# Substitutions in an antibody Fv against Rpo11

The target is DNA-directed RNA polymerase subunit Rpo11 from Pyrobaculum aerophilum.

Target sequence: MSPVLRLEILKLDDKYLELKAKGETYTLFSPLVEYLSNDPDVEYVQFDVDHPLQENAYFKLKVKRGNPLEAIQRAVNAILSDLEELERGFFS

Starting Fv, numbered sequentially along each chain: VH: QVQLVQSGAEVKKPGASVKVSCKAFGYTSTLDFIHWVRQAPGQGLEWVGWILWAVGKTNYAQKFQGRVTMTRDTSISTAYMELSRLRSDDTAVYYCARTTLFRLALDIWGQGTMVTVSS VL: DIQMTQSPSSVSASVGDRVTIACRASESIRYNVNWYQQRPGKAPQLLIYAAKRLQSGVPSRFSGSGSGTDFTLTINSLQPEDFATYYCQQDYTSRLTFGGGTKLEIK

Backbone model:
């Protein structure tokens, strides 16, 4: 089963965030990228893994307005709200 | 299990400063935010600000800009809030509490630190 | 900043009653509301997050509903230990704000 997801901030400024991730990464970052890519305040979002079988993945987020932490916070709450309808079978 | 344990009660005179500590036990996340929330006697909750544990970035309520400083010492797992130029209406219980980047609710609270400002 | 308005400021009810507490945001905050319980002399405790999700260890008689600007906390079958003050709080912006609180008195 997946170990603890470990995250490291590589860069954070007013408009940009870069994270390095280890562990079970696609479960979290795949929906995050989907939600953020549809956010009109987001300029760019990308999630990449280094290499097949590598533990490391990189998340990059640039925003046009606001800050990247707020964009993530809103995306997370949207994901949690949407998944509430499915939580009986998958998340509870 | 994560716990937040705060420093003891303080009595200060107007114009002084106070520094409250918040020690985390069982806590190692780099994307945690440590928040400070105060409550004057008989009053509601008032957010003071947060510090992002990993990098020390802060965000303060506008009311406290210029008077509050939040820091942390990662070597002893401790966050600090310092409030300067104290006034009698700063008398309150000061709580530390935690959120994470992926869990935005204040799910863990310290026991509170009473700060009394009296002339 | 986003203002959170709670009503009523206090409510009296009997054990076994259903109690509903309202919270209104000054602008749409989607589902970014949390609810806290504060018993006398204690730190607040999280009850509900993301408007509707029950925190682990919280009794199922508590529930949250709403989206946008209007939110409610409901307590079904009120118990004596539910005597407390309840706060809503928004996390839609990085500057958090709390409602003014609702004191629940049990008769």
């Amino acid at each position: 089963m997946s170990p603890v997801l470990r995250l490291e901030i590589l860069k954070l400024d007013d408009k940009y965030l870069e994270l390095k991730a280890k562990g079970e990464t696609y479960t979290l970052f795949s929906p995050l990228v989907e939600y953020l890519s549809n956010d009109p305040d987001v300029e760019y979002v990308q999630f990449d893994v280094d290499h097949p079988l590598q533990e490391n993945a990189y998340f990059k987020l640039k925003v046009k307005r606001g800050n990247p932490l707020e964009a993530i916070q809103r995306a997370v709450n949207a994901i949690l709200s949407d998944l509430e309808e499915l939580e009986r079978g998958f998340f509870s | 299990q994560v716990q937040l344990v705060q420093s003891g009660a303080e009595v200060k005179k107007p114009g002084a400063s106070v520094k409250v500590s918040c020690k985390a036990f069982g806590y190692t996340s780099t994307l945690d935010f440590i928040h400070w929330v105060r409550q004057a006697p008989g009053q509601g909750l008032e957010w003071v600000g947060w510090i992002l544990w990993a990098v020390g970035k802060t965000n303060y309520a506008q009311k406290f800009q210029g008077r509050v400083t939040m820091t942390r010492d990662t070597s002893i797992s401790t966050a600090y809030m310092e409030l300067s130029r104290l006034r009698s209406d700063d008398t309150a219980v000061y709580y530390c509490a935690r959120t994470t980047l992926f869990r935005l609710a204040l799910d863990i609270w310290g026991q509170g630190t009473m700060v009394t400002v009296s002339s | 900043d986003i203002q959170m308005t709670q009503s009523p400021s206090s409510v009296s009810a009997s054990v076994g009653d259903r109690v509903t507490i309202a919270c209104r945001a000054s602008e749409s905050i989607r589902y970014n509301v949390n609810w806290y319980q504060q018993r006398p002399g204690k730190a607040p405790q999280l009850l509900i997050y993301a408007a509707k999700r029950l925190q682990s260890g919280v009794p199922s008689r508590f529930s949250g509903s709403g989206s946008g600007t209007d939110f409610t906390l409901t307590i079904n079958s009120l118990q004596p230990e539910d005597f407390a003050t309840y706060y809503c709080q928004q996390d839609y912006t990085s500057r958090l704000t709390f409602g003014g609180g609702t004191k629940l008195e049990i008769k």

Every structure and effect described here is a computed prediction, and no binding has been measured.

## Heavy-chain L101→F and light-chain S94→N

These substitutions leave predicted affinity about the same, so the starting design remains the reference, the design to beat. Heavy-chain F101 trades contact with target I72 for L17, L19 and L69, and its backbone hydrogen-bonds to target Q73. Light-chain N94 moves a side-chain hydrogen bond from target E70 to Q73. The contacts seem rearranged without net benefit.

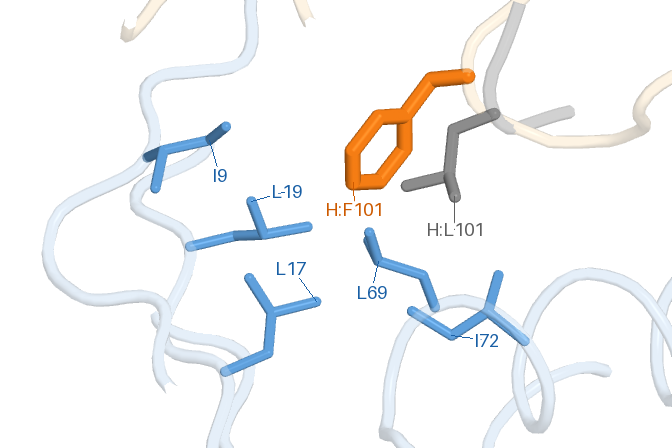
Heavy-chain L101→F, old side chain gray and new orange, with target L17, L19, L69 and I72 in blue. The close-ups each come from a single predicted structure, whose polar contacts are dashed; the text counts only contacts that most of the models share.

## Heavy-chain F33→V and F102→M

This pair yields a far looser predicted binder. In the reference, heavy-chain F33 rests on target L69, and heavy-chain F102 lies against target L7, L28 and L32. The mutant cannot be placed reliably on the target. The rings may cover these leucines better than their smaller replacements, though either substitution could be responsible.

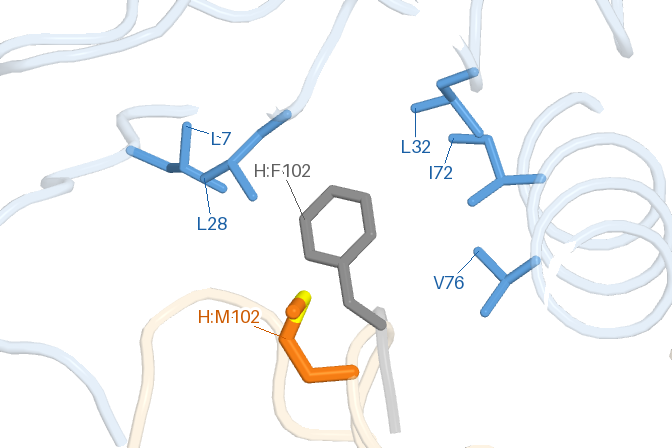
Heavy-chain F102→M with target L7, L28 and L32.

## Heavy-chain R103→L and L104→F

Should the binder carry both substitutions, its affinity is expected to rise, and this mutant becomes the reference. Heavy-chain R103 has no stable partner, whereas leucine meets target V76 and L80, a nonpolar helical patch suited to it. Heavy-chain F104 lies against target Q73, as its predecessor does. The added hydrophobic contact may help, but the two effects are not separated.

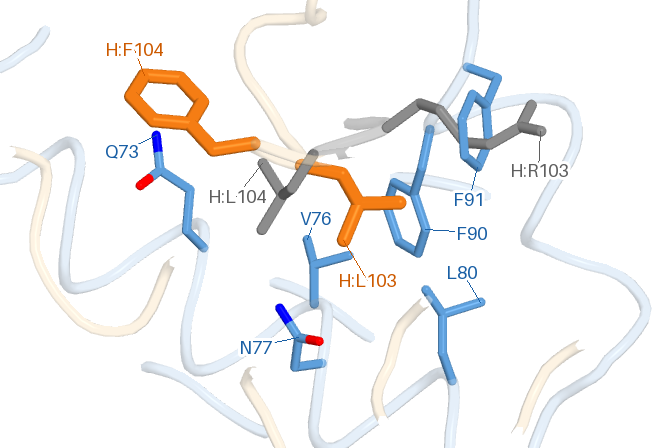
Heavy-chain R103→L and L104→F with target Q73, V76 and L80.

## Heavy-chain L103→D and light-chain Y49→V

With these substitutions, the modelled hold on the target loosens sharply. Heavy-chain D103 gives up target V76 and L80, while light-chain V49, in the framework, scarcely reaches the target L80 that tyrosine covers. Uncovering this patch and putting a carboxylate nearby probably both cost something.

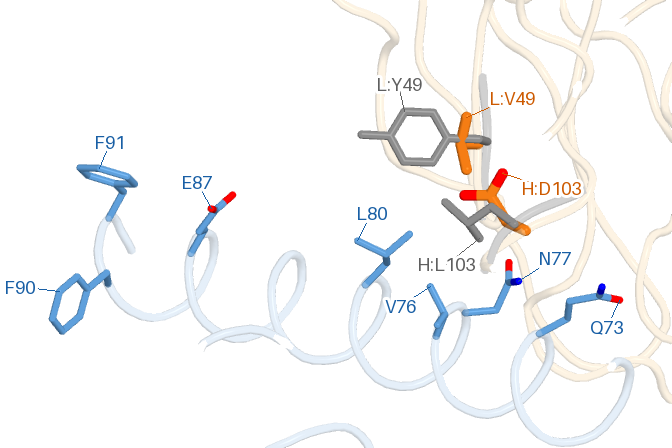
Heavy-chain L103→D and light-chain Y49→V with target V76, N77 and L80.

## Light-chain R30→Q, N32→D, T93→G and S94→Y

This mutant's predicted affinity is far below that of the reference, and no dependable binding arrangement emerges. In the reference, light-chain R30 and T93 only graze the target, while light-chain N32 contacts target N77 and light-chain S94 hydrogen-bonds to target E70. New charge or bulk at these two engaged positions is a plausible cause.

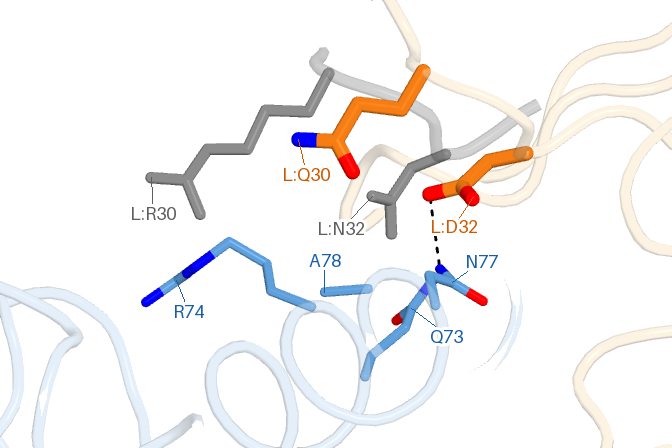
Light-chain N32→D and R30→Q with target Q73, R74 and N77.

## Heavy-chain T100→S and L103→R, light-chain D91→N and T93→S

Together, these changes do not appreciably alter computed affinity, and the reference stands. Restoring heavy-chain R103 gives up contact with target V76 and L80, while the other substituted residues stay marginal. Heavy-chain F104 gains a backbone hydrogen bond to target Q73. Heavy-chain L103 thus appears dispensable here, which cautions against crediting it alone for the earlier gain.

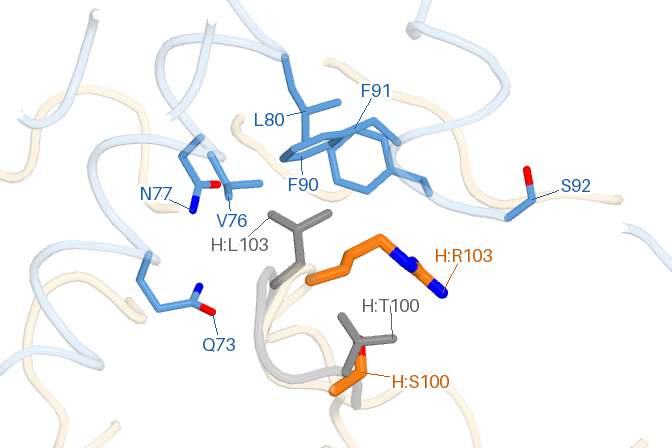
Heavy-chain L103→R and T100→S with target Q73, V76 and L80.

## Heavy-chain T30→R, light-chain N32→E, K52→S and D91→N

Applied to the reference, this set yields a much weaker predicted binder whose placement is uncertain. Of the replaced residues, only light-chain N32 and K52 make firm contacts, with target N77 and S81 respectively. A large loss again accompanies an acid at light-chain position 32, which suggests, without proving, that negative charge is unwelcome there.

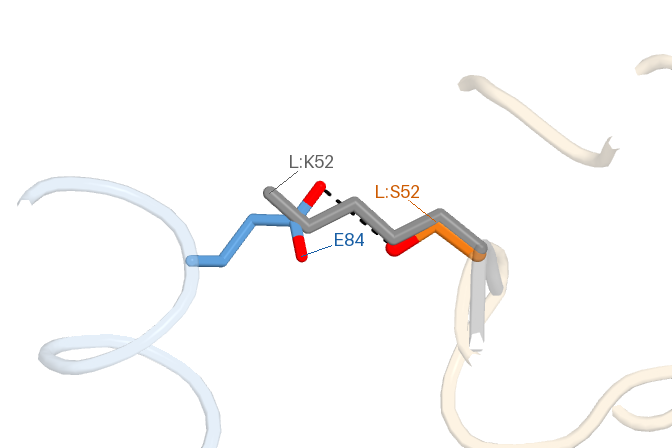
Light-chain K52→S with target E84, the old binder overlaid on the new pose.

## Heavy-chain T30→D and light-chain D91→T

If the binder carries this pair, its predicted affinity rises, making it the new reference. Heavy-chain position 30 loses its faint contact with target L7, and light-chain position 91 only brushes target Q73 and N77 before and after. Elsewhere, heavy-chain F102 exchanges target I72 and V76 for L19, and light-chain Y31 gains target A78. These contacts do not clearly explain the improvement.

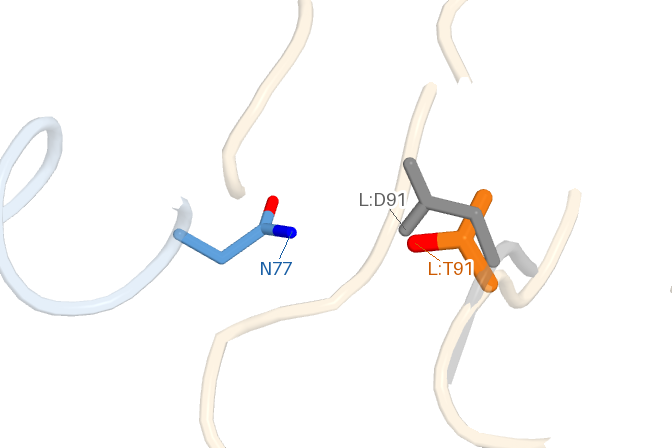
Light-chain D91→T with target N77.

## Heavy-chain L31→T, L52→I and K57→Y, light-chain S94→T

With these substitutions, the computed hold tightens, and all four pass into the reference. Heavy-chain T31 keeps target L7 and I9, while heavy-chain I52 eases away from target I9. Heavy-chain Y57 replaces a charged, flexible chain with a ring against target L12.

Light-chain T94 loses serine's side-chain hydrogen bonds to target N67 and E70, but keeps the backbone bond and settles against target L69 and E70. Better nonpolar coverage of the target leucines may underlie the joint gain.

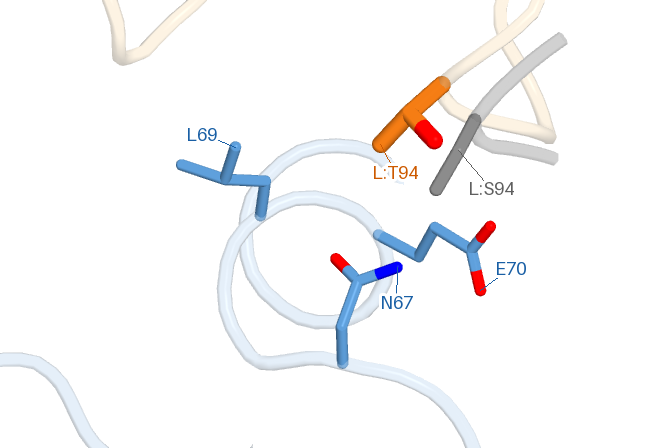
Light-chain S94→T with target N67, L69 and E70.

## Heavy-chain T31→L and L101→I

This mutant's predicted affinity seems to match that of the reference, which is retained. Heavy-chain L31 adds target L19 to its contacts with L7 and I9. Heavy-chain I101 loses target I72 but keeps L17, L69 and the backbone bond to Q73. Both positions apparently tolerate some change of shape.

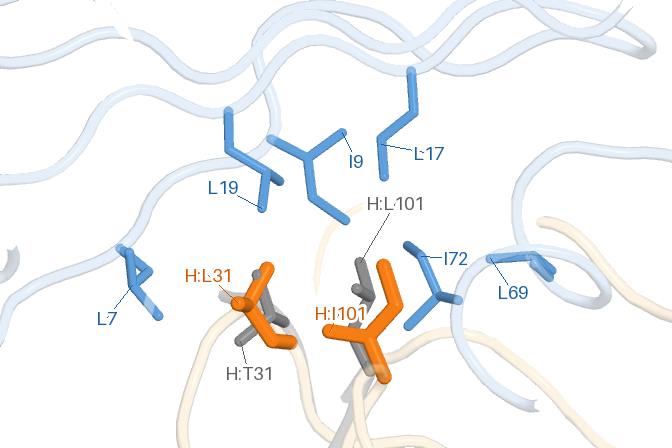
Heavy-chain L101→I and T31→L with target L7, I9, L17, L19, L69 and I72.

## Heavy-chain Y27→W and T31→M, light-chain R53→V and T91→N

Within the binder, these changes greatly decrease predicted affinity. Light-chain R53 lies along target L80 and E84 and forms a salt bridge with target E87. Short, uncharged valine keeps only the E84 contact. Heavy-chain M31 still meets target L7 and I9, and heavy-chain position 27 and light-chain position 91 remain peripheral. Losing the arginine is the likeliest cause, though heavy-chain Y57 and L101 also shed contacts.

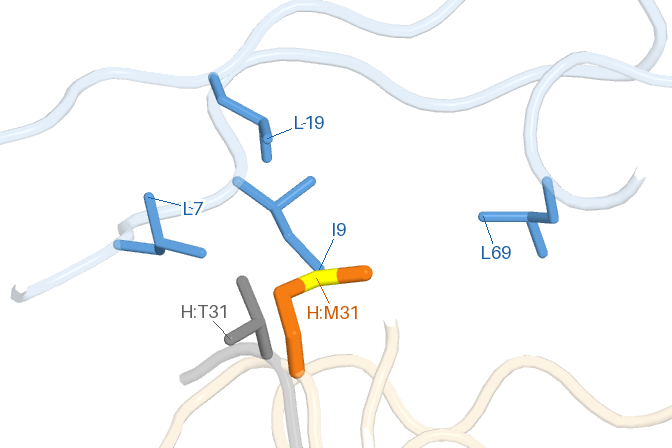
Heavy-chain T31→M with target L7, I9, L19 and L69.

## Heavy-chain T31→L and I52→N

This pair gives a far looser binder in the prediction. Heavy-chain L31 retains target L7 and I9, and heavy-chain N52 presses on target L12, which isoleucine only skims. Heavy-chain D30 also comes near the like-charged target E8. Since heavy-chain L31 is tolerated in other designs, suspicion falls on the asparagine, whose amide is a poor match for a hydrophobic strand surface.

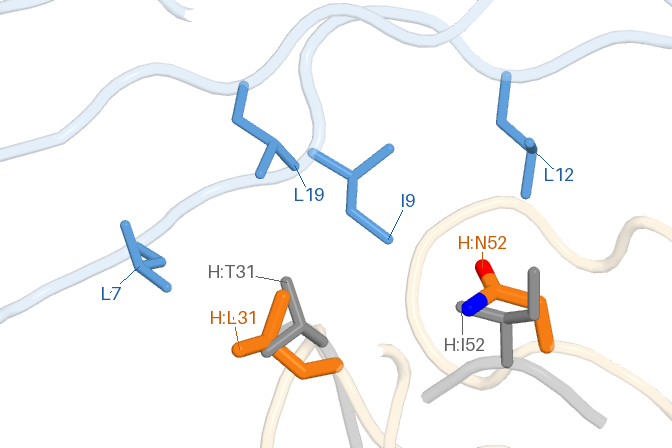
Heavy-chain T31→L and I52→N with target L7, I9 and L12.

## Light-chain T91→N and T93→S

Should the binder carry these substitutions, its affinity is expected to hold roughly steady, so they are not kept. Light-chain N91 turns a slight contact with target N77 into a hydrogen bond, while light-chain position 93 still only grazes target E70. Light-chain T94 loses its backbone bond to target E70, perhaps offsetting the gain.

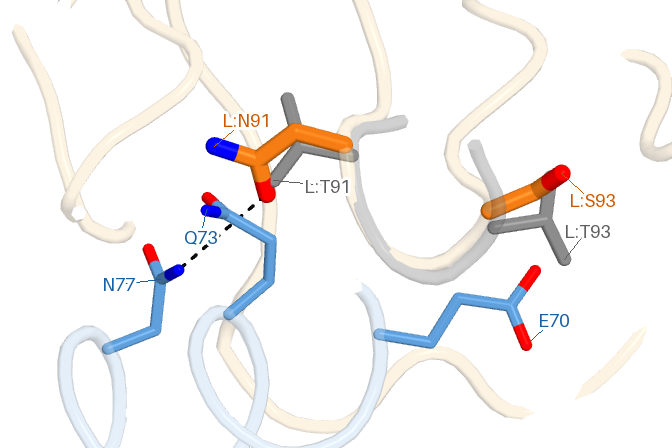
Light-chain T91→N and T93→S with target E70, Q73 and N77.

## Heavy-chain W50→L and L101→M

With this pair, the modelled hold is essentially unchanged, and the reference stays. Heavy-chain L50 loses tryptophan's contact with target L69. Flexible heavy-chain M101 keeps leucine's partners and also reaches target I9 and L19. Hydrophobic contact gained at one position may balance that lost at the other.

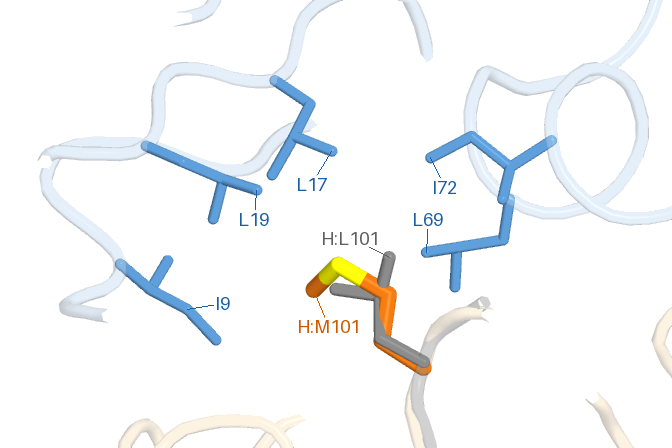
Heavy-chain L101→M with target I9, L17, L19, L69 and I72.

## Heavy-chain Y27→Q and F102→Q

Compared with the reference, this mutant has far lower predicted affinity. Heavy-chain F102 nestles among target L7, L19, L28, F29 and L32, whereas glutamine makes only glancing contacts, and the binder shifts on the target. Heavy-chain Y27 has just a slight contact with target R6 to lose. Removing the ring from its hydrophobic pocket therefore probably explains most of the loss.

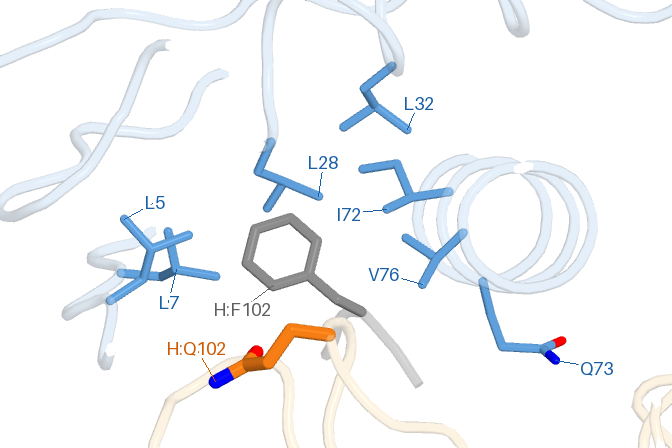
Heavy-chain F102→Q with target L5, L7, L28, L32 and V76.

## The final design and what the predictions favor

The best design combines heavy-chain T30→D, L31→T, L52→I, K57→Y, R103→L and L104→F with light-chain D91→T and S94→T. It is predicted to bind far better than the start, with a confidently modelled interface.

Final sequence: VH: QVQLVQSGAEVKKPGASVKVSCKAFGYTSDTDFIHWVRQAPGQGLEWVGWIIWAVGYTNYAQKFQGRVTMTRDTSISTAYMELSRLRSDDTAVYYCARTTLFLFALDIWGQGTMVTVSS VL: DIQMTQSPSSVSASVGDRVTIACRASESIRYNVNWYQQRPGKAPQLLIYAAKRLQSGVPSRFSGSGSGTDFTLTINSLQPEDFATYYCQQTYTTRLTFGGGTKLEIK

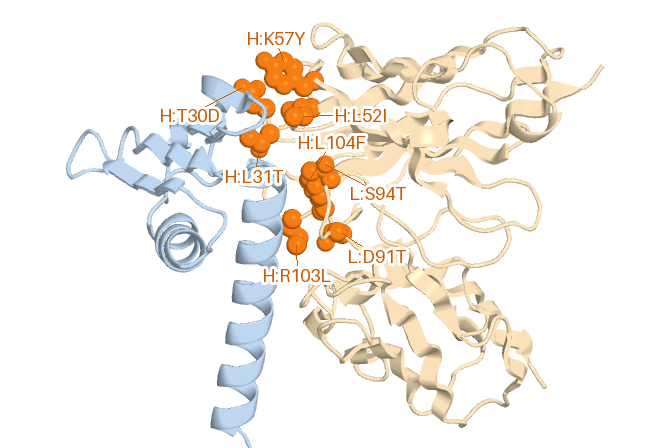
The final complex, target pale blue and binder pale orange, with side chains that differ from the start as orange spheres.

Because every mutant combines substitutions, preferences at single positions are inferences. The predictions favor a hydrophobic heavy-chain CDR3 set between the target's strands and helices. Phenylalanine suits heavy-chain position 102, while position 101 accepts leucine, isoleucine, methionine or phenylalanine. Heavy-chain F104 rests on target Q73, which also hydrogen-bonds to the loop's backbone. Along target L7, I9 and L12, the favored heavy-chain residues are threonine or leucine at 31, an aliphatic residue at 52 and tyrosine at 57.

On the light chain, the predictions favor neutral N32 against target N77, Y49 over target L80, R53 paired with target E87, and a small polar residue at 94 beside target E70.

They disfavor replacing heavy-chain F102 with methionine or glutamine, putting asparagine at heavy-chain position 52, shrinking light-chain Y49 or R53 to valine, and placing an acid at heavy-chain position 103 or light-chain position 32.